Designing an antibody Fv against a Marinimicrobia ABM domain protein

The target is an ABM domain-containing protein from a Marinimicrobia bacterium.

Target sequence: MSCIVIADFFVKPGGSEEFMEWANNDIFPGTRDYEGNVSIEAYVNQDDENQITFYEEWESRKHHEVYLEFRGTDGTMDYIEKMSENPPNIRYFDK

Starting Fv, with residues numbered sequentially along each chain: VH: EVKLVESGGGLVQPGGSLRLACATSGFKLNFYNMSWVRQPPGKALEWLGFIRNKQNGDTTEYSASVKGRFTISRDNSQSSLYLQMNTLRAEDSATYYCARTRLFGAYELHYWGQGTLVTVSA VL: DIVMTQSPSSLAVSAGEKVTMNCKSSQSLYSPGLGVDLLAWYQQKPGQSPKLLIYWASKRASGVPDRFTGSGSGTDFALTISSVQAEDLAVYYCKQERPPQTFGGGTKLEIK

The two are predicted to dock like this:
Amino acid sequence: MSCIVIADFFVKPGGSEEFMEWANNDIFPGTRDYEGNVSIEAYVNQDDENQITFYEEWESRKHHEVYLEFRGTDGTMDYIEKMSENPPNIRYFDK
Amino acid sequence: EVKLVESGGGLVQPGGSLRLACATSGFKLNFYNMSWVRQPPGKALEWLGFIRNKQNGDTTEYSASVKGRFTISRDNSQSSLYLQMNTLRAEDSATYYCARTRLFGAYELHYWGQGTLVTVSA
Amino acid sequence: DIVMTQSPSSLAVSAGEKVTMNCKSSQSLYSPGLGVDLLAWYQQKPGQSPKLLIYWASKRASGVPDRFTGSGSGTDFALTISSVQAEDLAVYYCKQERPPQTFGGGTKLEIK
């Protein structure tokens, strides 16, 4: 049973365009090649331009948790911390 | 560079109180779960409690040995974590460590301070 | 609270030998939601702060040499050092990672 992951990011005012470009160009190609990724897309909240959501599908929650550990080693989490007002909110759902 | 430095240890009488501080740098404090761990001289490590990150509501949990006597808090503007210790006993004598998790919301303690010594003695 | 029991309490070996130390929990540490066992191993060398070695029972933390292997599941876990080095002189603690977390009593490793 695949797993849907919704990750909400709370980007600093004025930073959303940069964050979206970084996600789409620098991160998502690697994510789509990572074991267990089915899909990932990013969206800007129409009601709050500083909120960006990644809508992801993975083969399992474990695949995503392993992927997050990888991203903890390559500077991705440091970039997210730098660009964010608040910590990300990650939720897991059955598909 | 992630860095944690504990301070505020010292000699205190039984029944007294002490406030330890953990000065942090190299990360945003409220993004991470933060823990306090102690070690009496020559004895095993003991987890005391933690404060969850901002996403998880800054909630706290404590070991049974200190619940009701110790309080964990943090001040994100000063990048500081605190341990308020009340009603101290001789068995609270230990080196006290603060520690940060590896990732947002994780529990495994990857970064540790050097510790600060608390001695509870008449 | 989950009780963690480590064995042996101490052991001494020569450099190059293989050692295995054990950790047992009073309850299963398997997390169905995460698909892993919530067990970590920490190393504490004399006079130093603890260091994370292994998490999720078997995953090595960054920078930990391949000679350290975590194994086990459910309630029974082991840490194996395939060829002990002089710098491995330490006390090794297992820790279960469900709140409220608990450490085991430790296994002291001495190098002859």

Nothing here was measured, and every structure and effect on binding is a computed prediction.

1. Q: Is the light-chain Gly33Trp variant predicted to be a stronger binder than the starting design? A: No, weaker. The mutation puts the largest side chain into CDR-L1 where there was none. The model cannot place the Fv on the target reliably either before or after, so no contact explains the decline. The starting design remains the baseline.

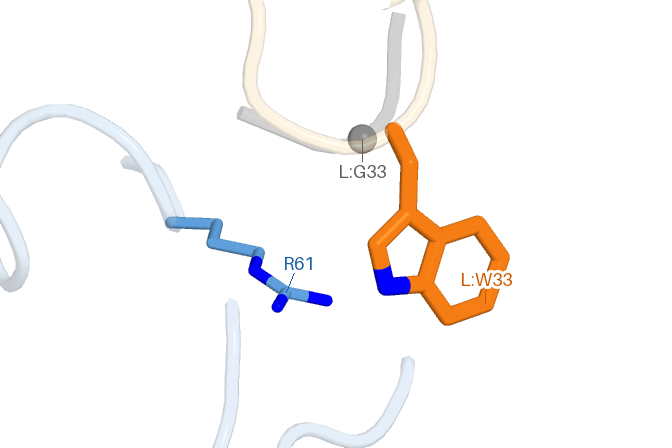
Light-chain Gly33Trp with target Arg61; in the close-ups, the old side chain is gray, the new one orange and target residues blue. Dashes in these pictures mark polar contacts in a single prediction; a bond that most other predictions lack is treated as absent in the text.

2. Q: Is this binder improved by heavy-chain Arg102Phe? A: It appears so; predicted binding strengthens. With arginine at this CDR-H3 position there was no dependable pose, whereas phenylalanine settles against target Gly72 and Thr73. Glycine leaves an exposed patch on a helix, and a flat, nonpolar ring probably covers it better than a flexible, charged side chain can. This design becomes the baseline.

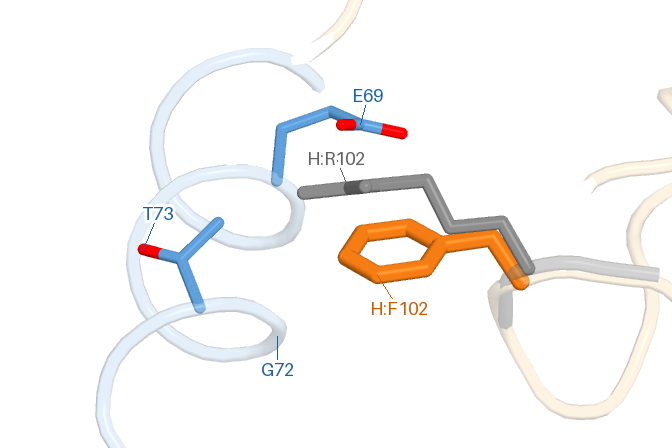
Heavy-chain Arg102Phe with target Glu69, Gly72 and Thr73.

3. Q: Does the heavy-chain Gln55Arg variant hold on to the target more tightly? A: Seemingly not; its modelled grip loosens greatly. In the baseline, this CDR-H2 glutamine lies against target Pro87 and Asn89, where a loop runs into a strand. With arginine, the pose becomes uncertain. Neither of those neighbors offers a negative charge, so the longer, positive side chain may be hard to accommodate. Glutamine stays.

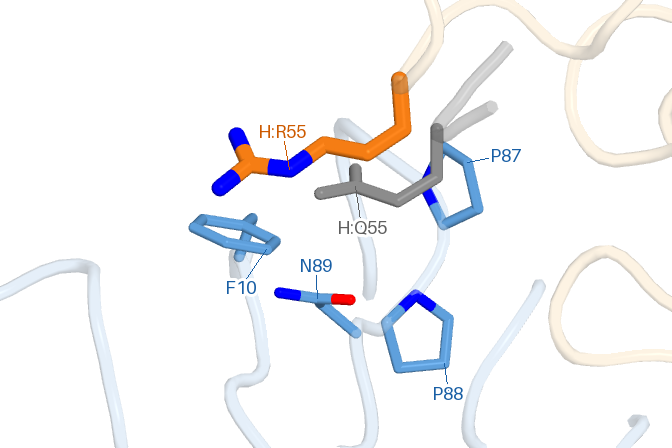
Heavy-chain Gln55Arg with target Phe10, Pro87, Pro88 and Asn89.

4. Q: Before heavy-chain Phe31Tyr goes on an order sheet, is it expected to hurt binding? A: Yes, predicted binding suffers badly. This CDR-H1 phenylalanine nestles among target Glu81, Ser84, Glu85, Asn86 and Pro87, at the end of a helix and along the following loop. Tyrosine adds only a hydroxyl, yet the model no longer finds a convincing complex. The site may be closely fitted to phenylalanine, with no room or partner for a polar tip. The baseline is unchanged.

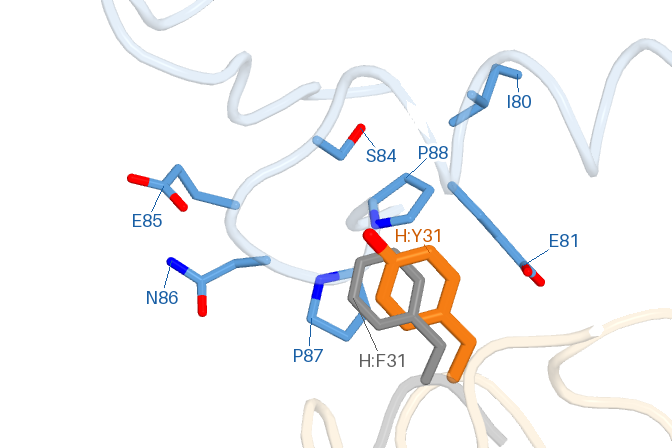
Heavy-chain Phe31Tyr with target Ile80, Glu81 and the stretch from Ser84 to Pro88.

5. Q: Does light-chain Gly35Tyr render the binder less effective? A: Yes, it is predicted to be less effective. The CDR-L1 glycine only grazes target Lys62, and the tyrosine variant has no reliable placement. Glycine allows backbone turns that other residues resist, so a bulky ring could distort the loop or crowd the interface, though the contacts establish neither. The mutation is dropped.

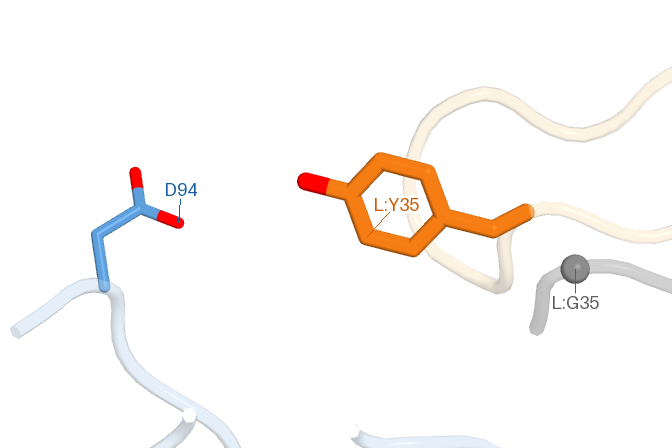
Light-chain Gly35Tyr with target Asp94.

6. Q: Is the light-chain Gly33Ser variant a stronger binder than the baseline? A: Yes, stronger in the prediction. Both glycine and serine merely brush target Arg61, so the contacts do not account for the gain. A small polar residue may steady CDR-L1 without the bulk of tryptophan, which fared poorly here in the starting design. The new baseline carries heavy-chain Arg102Phe + light-chain Gly33Ser.

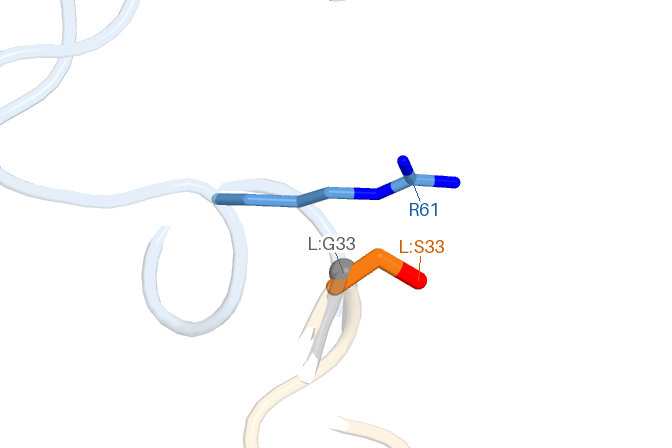
Light-chain Gly33Ser with target Arg61.

7. Q: With light-chain Ser33 in place, is this binder improved by heavy-chain Gln55Arg? A: It appears not; computed binding worsens sharply. Glutamine still rests on target Pro87 and Asn89, and arginine again leaves the pose unresolved. The repeat suggests a problem local to this CDR-H2 site, which a gain in the light chain does not offset. The baseline keeps glutamine.

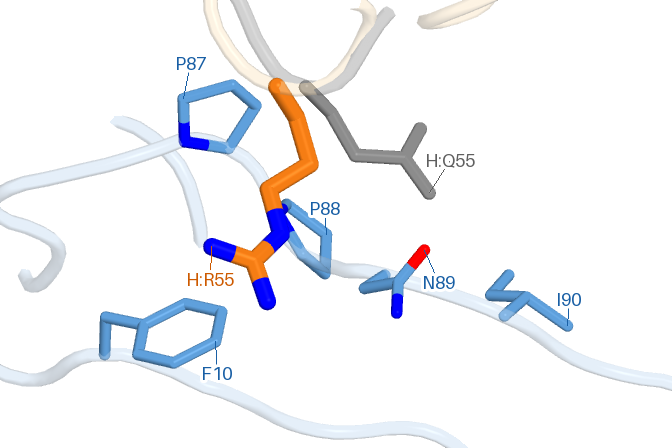
Heavy-chain Gln55Arg with target Phe10 and the stretch from Pro87 to Ile90.

8. Q: Does the light-chain Leu34Arg variant hold on to the target more tightly? A: Seemingly yes; its predicted grip is far tighter. The CDR-L1 leucine lay against target Arg61 and Glu65, one helical turn apart, but could not pair with either charge. Arginine keeps the packing against target Arg61 and forms a salt bridge with target Glu65. It also brings two positive groups close together, a cost that the salt bridge apparently outweighs. The mutation joins the baseline.

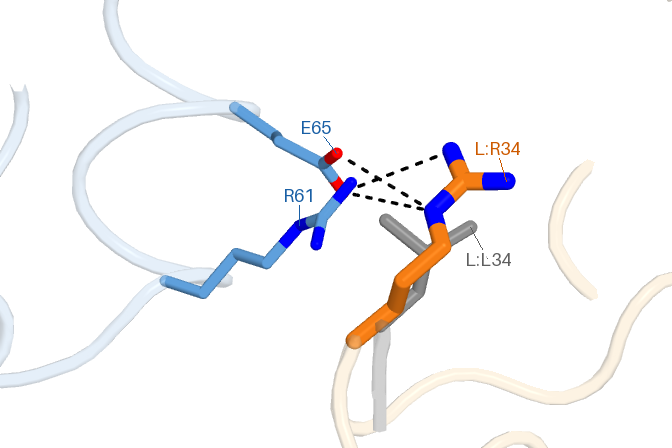
Light-chain Leu34Arg with target Arg61 and Glu65.

9. Q: Now that the baseline has light-chain Arg34, would ordering it with heavy-chain Phe31Tyr be expected to hurt binding? A: Yes, modelled binding suffers heavily. Phenylalanine has the same contacts as before, with target Glu81 and Ser84 through Pro87, and tyrosine once more leaves no trustworthy pose. The salt bridge elsewhere seems unable to compensate for disturbing this site. Phenylalanine is retained.

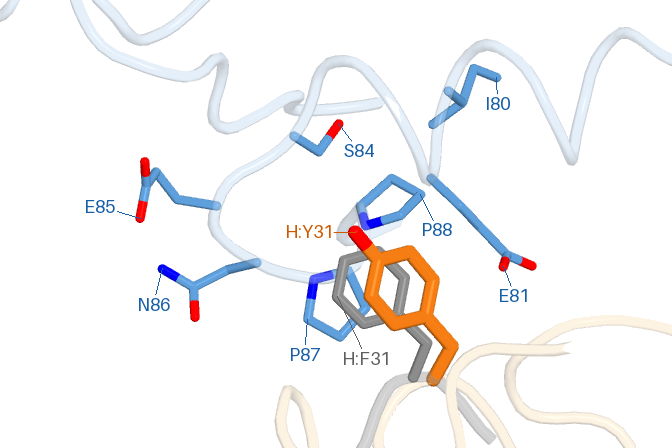
Heavy-chain Phe31Tyr with target Ile80, Glu81 and the stretch from Ser84 to Pro88.

10. Q: Does heavy-chain Phe31Val render the binder less effective? A: Yes, far less effective by prediction. Valine is nonpolar, but it is short and branches next to the backbone. It probably cannot span the surface from target Glu81 to Pro87 as the ring does, and the model loses confidence in the complex. Avoiding a polar group is apparently not sufficient here. The baseline stands.

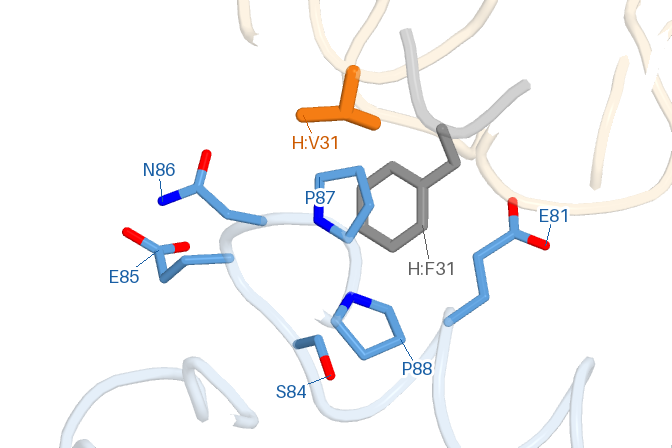
Heavy-chain Phe31Val with target Glu81 and the stretch from Ser84 to Pro88.

11. Q: Is the light-chain Tyr55Ala variant a stronger binder than the baseline? A: No, it is predicted to be about equivalent. This framework tyrosine leans on target Glu69 and hydrogen bonds to it, while alanine makes no lasting contact. However, light-chain Lys59 now reaches target Val66 and Glu69, which may make up the loss. A hydrogen bond in a model is not necessarily essential. With no gain, the baseline keeps tyrosine.

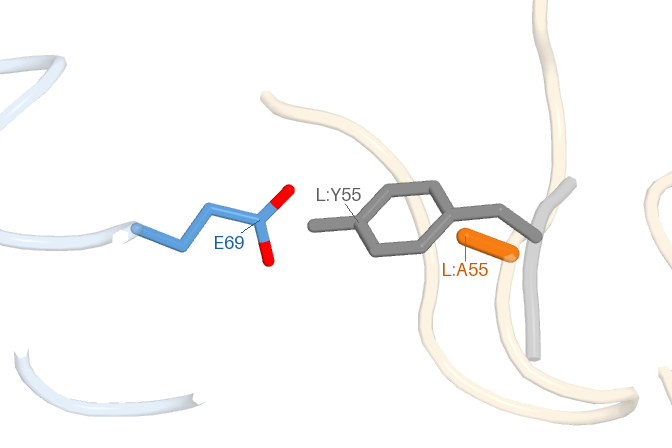
Light-chain Tyr55Ala with target Glu69.

12. Q: Is this binder improved by heavy-chain Phe31Ile? A: It appears not; predicted binding becomes much worse. Isoleucine is larger than valine and just as nonpolar, yet it too gives no settled pose in place of phenylalanine's packing on target Glu81 and Ser84 through Pro87. Taken together, the tyrosine, valine and isoleucine results suggest that the site needs a flat ring without a polar addition. The mutation is set aside.

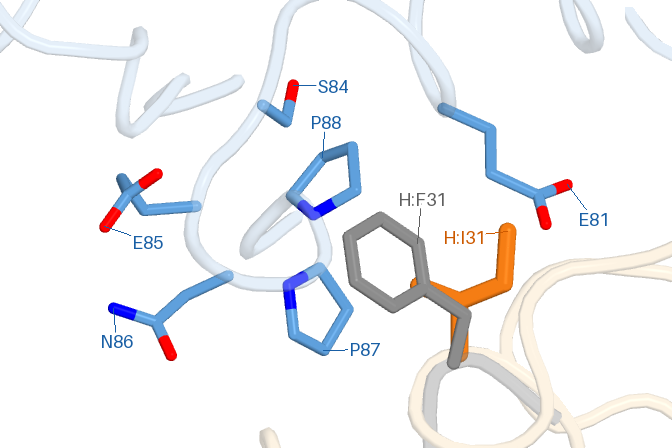
Heavy-chain Phe31Ile laid onto the earlier design's pose, with target Glu81 and the stretch from Ser84 to Pro88.

13. Q: Does the heavy-chain Gln55Leu variant hold on to the target more tightly? A: Seemingly not; its computed grip stays similar. Leucine lies against target Pro87 and Asn89 just as glutamine did. Nearby, heavy-chain Phe104 gains contact with target Pro87 while heavy-chain Lys54 loses it. The glutamine amide thus seems dispensable, and the trouble with arginine probably came from its length or charge. The baseline retains glutamine.

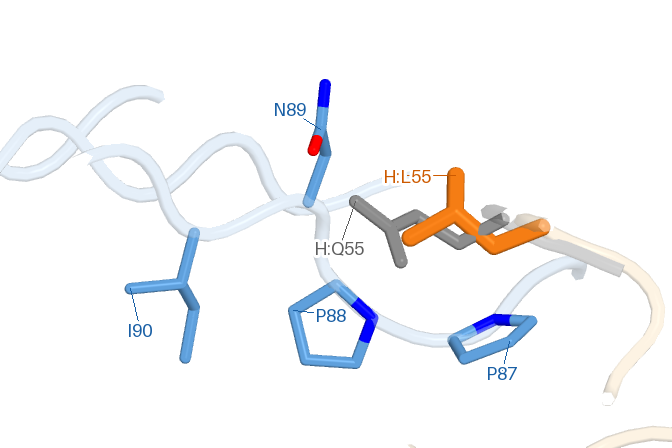
Heavy-chain Gln55Leu with target Pro87, Pro88, Asn89 and Ile90.

14. Q: Before heavy-chain Leu103Tyr is ordered, is it predicted to hurt binding? A: Yes, binding suffers in the model. This CDR-H3 leucine sits against target Leu68 and Glu69 on a helix, and tyrosine touches the same residues. The contacts alone therefore do not explain the loss. A larger, rigid ring may fit that surface less comfortably while reaching no new partner. Leucine stays.

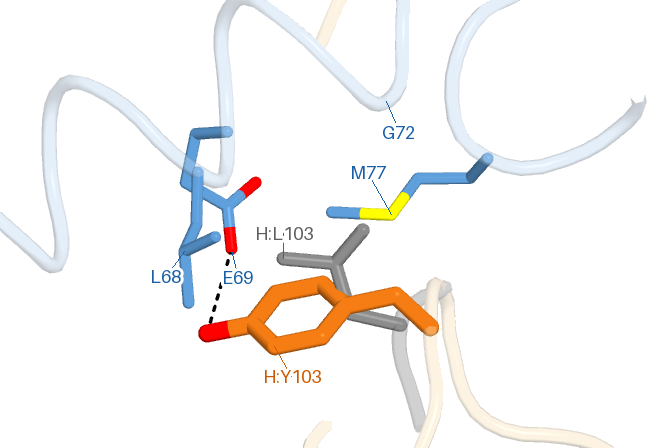
Heavy-chain Leu103Tyr with target Leu68, Glu69, Gly72 and Met77.

15. Q: Does heavy-chain Asn30Arg render the binder less effective? A: Yes, less effective as modelled. The CDR-H1 asparagine has only a glancing contact with target Pro87, whereas arginine hydrogen bonds to the backbone of target Glu85. The new bond makes no sense of the decline by itself. An exposed hydrogen bond competes with water and may not repay the cost of fixing a long side chain in place. The baseline keeps asparagine.

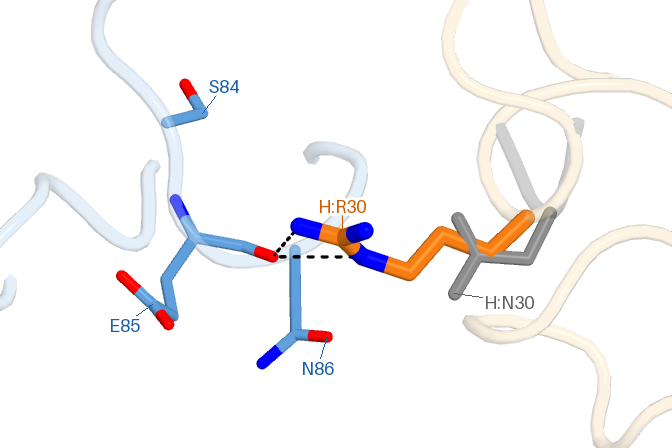
Heavy-chain Asn30Arg with target Ser84, Glu85 and Asn86.

16. Q: Is the heavy-chain Tyr32Ser variant a stronger binder than the baseline? A: No, it is predicted to be far weaker. This CDR-H1 tyrosine both rests against target Glu81 and hydrogen bonds to it, and with serine the pose is no longer dependable. Serine has a hydroxyl too, but probably lacks the reach to deliver it, and it has no ring for packing. This design cannot separate those two losses. Tyrosine is retained.

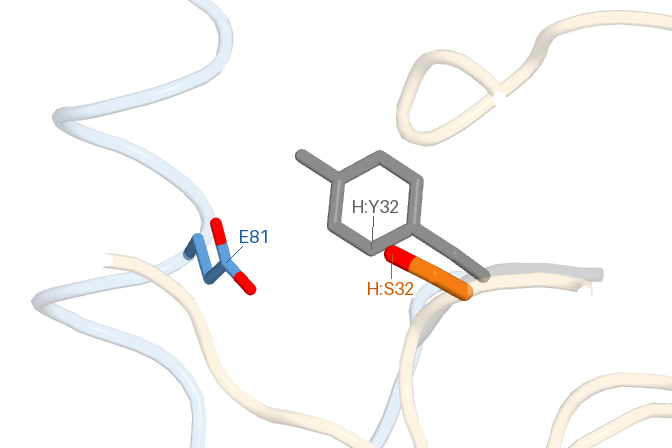
Heavy-chain Tyr32Ser with target Glu81.

17. Q: Is this binder improved by light-chain Arg34Gly? A: It appears not; expected binding falls steeply. The salt bridge to target Glu65 disappears, leaving glycine to skim target Arg61, Lys62 and Glu65. Heavy-chain Leu103 also loses contact with target Glu69. Relieving the like-charge pairing with target Arg61 does not make up for this. Since arginine also outperformed leucine, its charge and reach probably both matter, and it stays in the baseline.

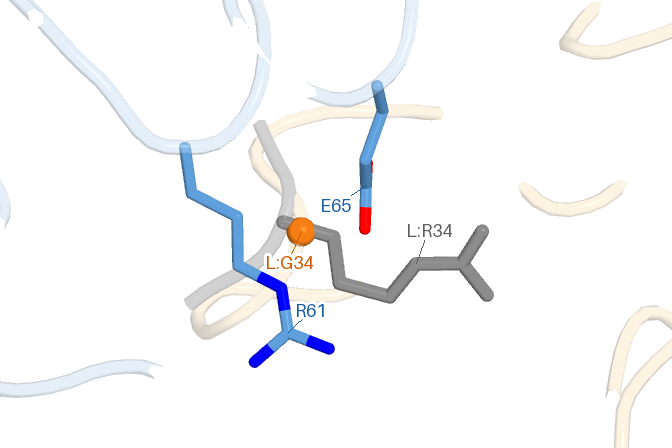
Light-chain Arg34Gly with target Arg61 and Glu65.

18. Q: Does the heavy-chain Leu103Phe variant hold on to the target more tightly? A: Seemingly not; its predicted grip loosens. Phenylalanine meets target Leu68 and Glu69, as leucine and tyrosine did, so the contacts again show no clear cause. Because both rings fare worse, aromatic size or shape is a likelier culprit than the tyrosine hydroxyl. The baseline keeps leucine.

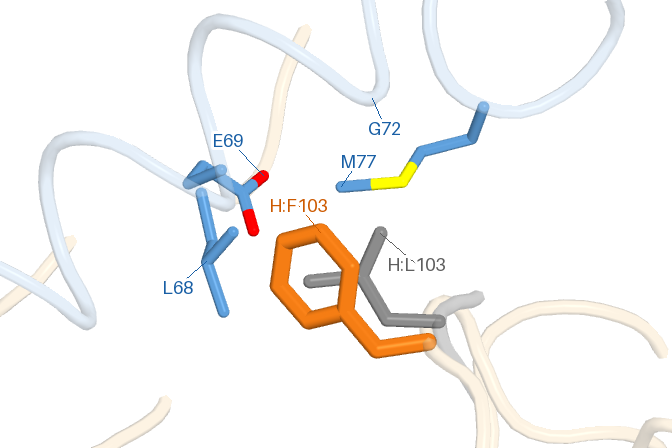
Heavy-chain Leu103Phe with target Leu68, Glu69, Gly72 and Met77.

The best design overall is the one from design 8, carrying heavy-chain Arg102Phe + light-chain Gly33Ser + light-chain Leu34Arg. It is predicted to bind far better than the starting Fv, and its interface is modelled with confidence.

Final sequence: VH: EVKLVESGGGLVQPGGSLRLACATSGFKLNFYNMSWVRQPPGKALEWLGFIRNKQNGDTTEYSASVKGRFTISRDNSQSSLYLQMNTLRAEDSATYYCARTFLFGAYELHYWGQGTLVTVSA VL: DIVMTQSPSSLAVSAGEKVTMNCKSSQSLYSPSRGVDLLAWYQQKPGQSPKLLIYWASKRASGVPDRFTGSGSGTDFALTISSVQAEDLAVYYCKQERPPQTFGGGTKLEIK

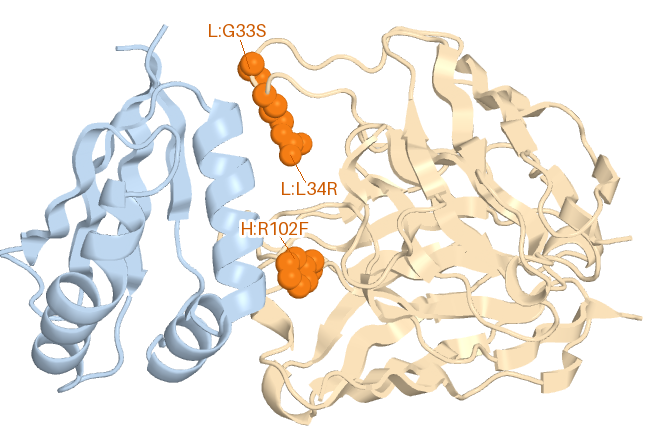
The final complex, with the target pale blue, the binder pale orange and the side chains that differ from the start shown as orange spheres.

The predictions favor a binder that engages both the target helix around Arg61 to Thr73 and the target stretch from Glu81 to Asn89. Along the helix, they favor a nonpolar ring at heavy-chain 102 over target Glu69, Gly72 and Thr73, and leucine at heavy-chain 103 against target Leu68 and Glu69. Light-chain 34 does best with arginine, pairing with target Glu65, beside a small serine at light-chain 33. Light-chain Tyr55 contacts target Glu69 but appears replaceable.

Along the second stretch, the predictions favor phenylalanine at heavy-chain 31, fitted between target Glu81 and Pro87, and tyrosine at heavy-chain 32, bonding to target Glu81. Heavy-chain 55 accepts a medium-sized, uncharged residue, either glutamine or leucine. Heavy-chain Lys28, Lys54 and Phe104 also contact this stretch, and light-chain Val36 and Trp56 contact the helix, but none of these was mutated, so their importance is untested.

The predictions disfavor bulky rings at light-chain 33 and 35 and heavy-chain 103, arginine at heavy-chain 30, 55 and 102, and cutting back the side chain at heavy-chain 32 or light-chain 34. They also argue against replacing heavy-chain Phe31, even with a residue as similar as tyrosine.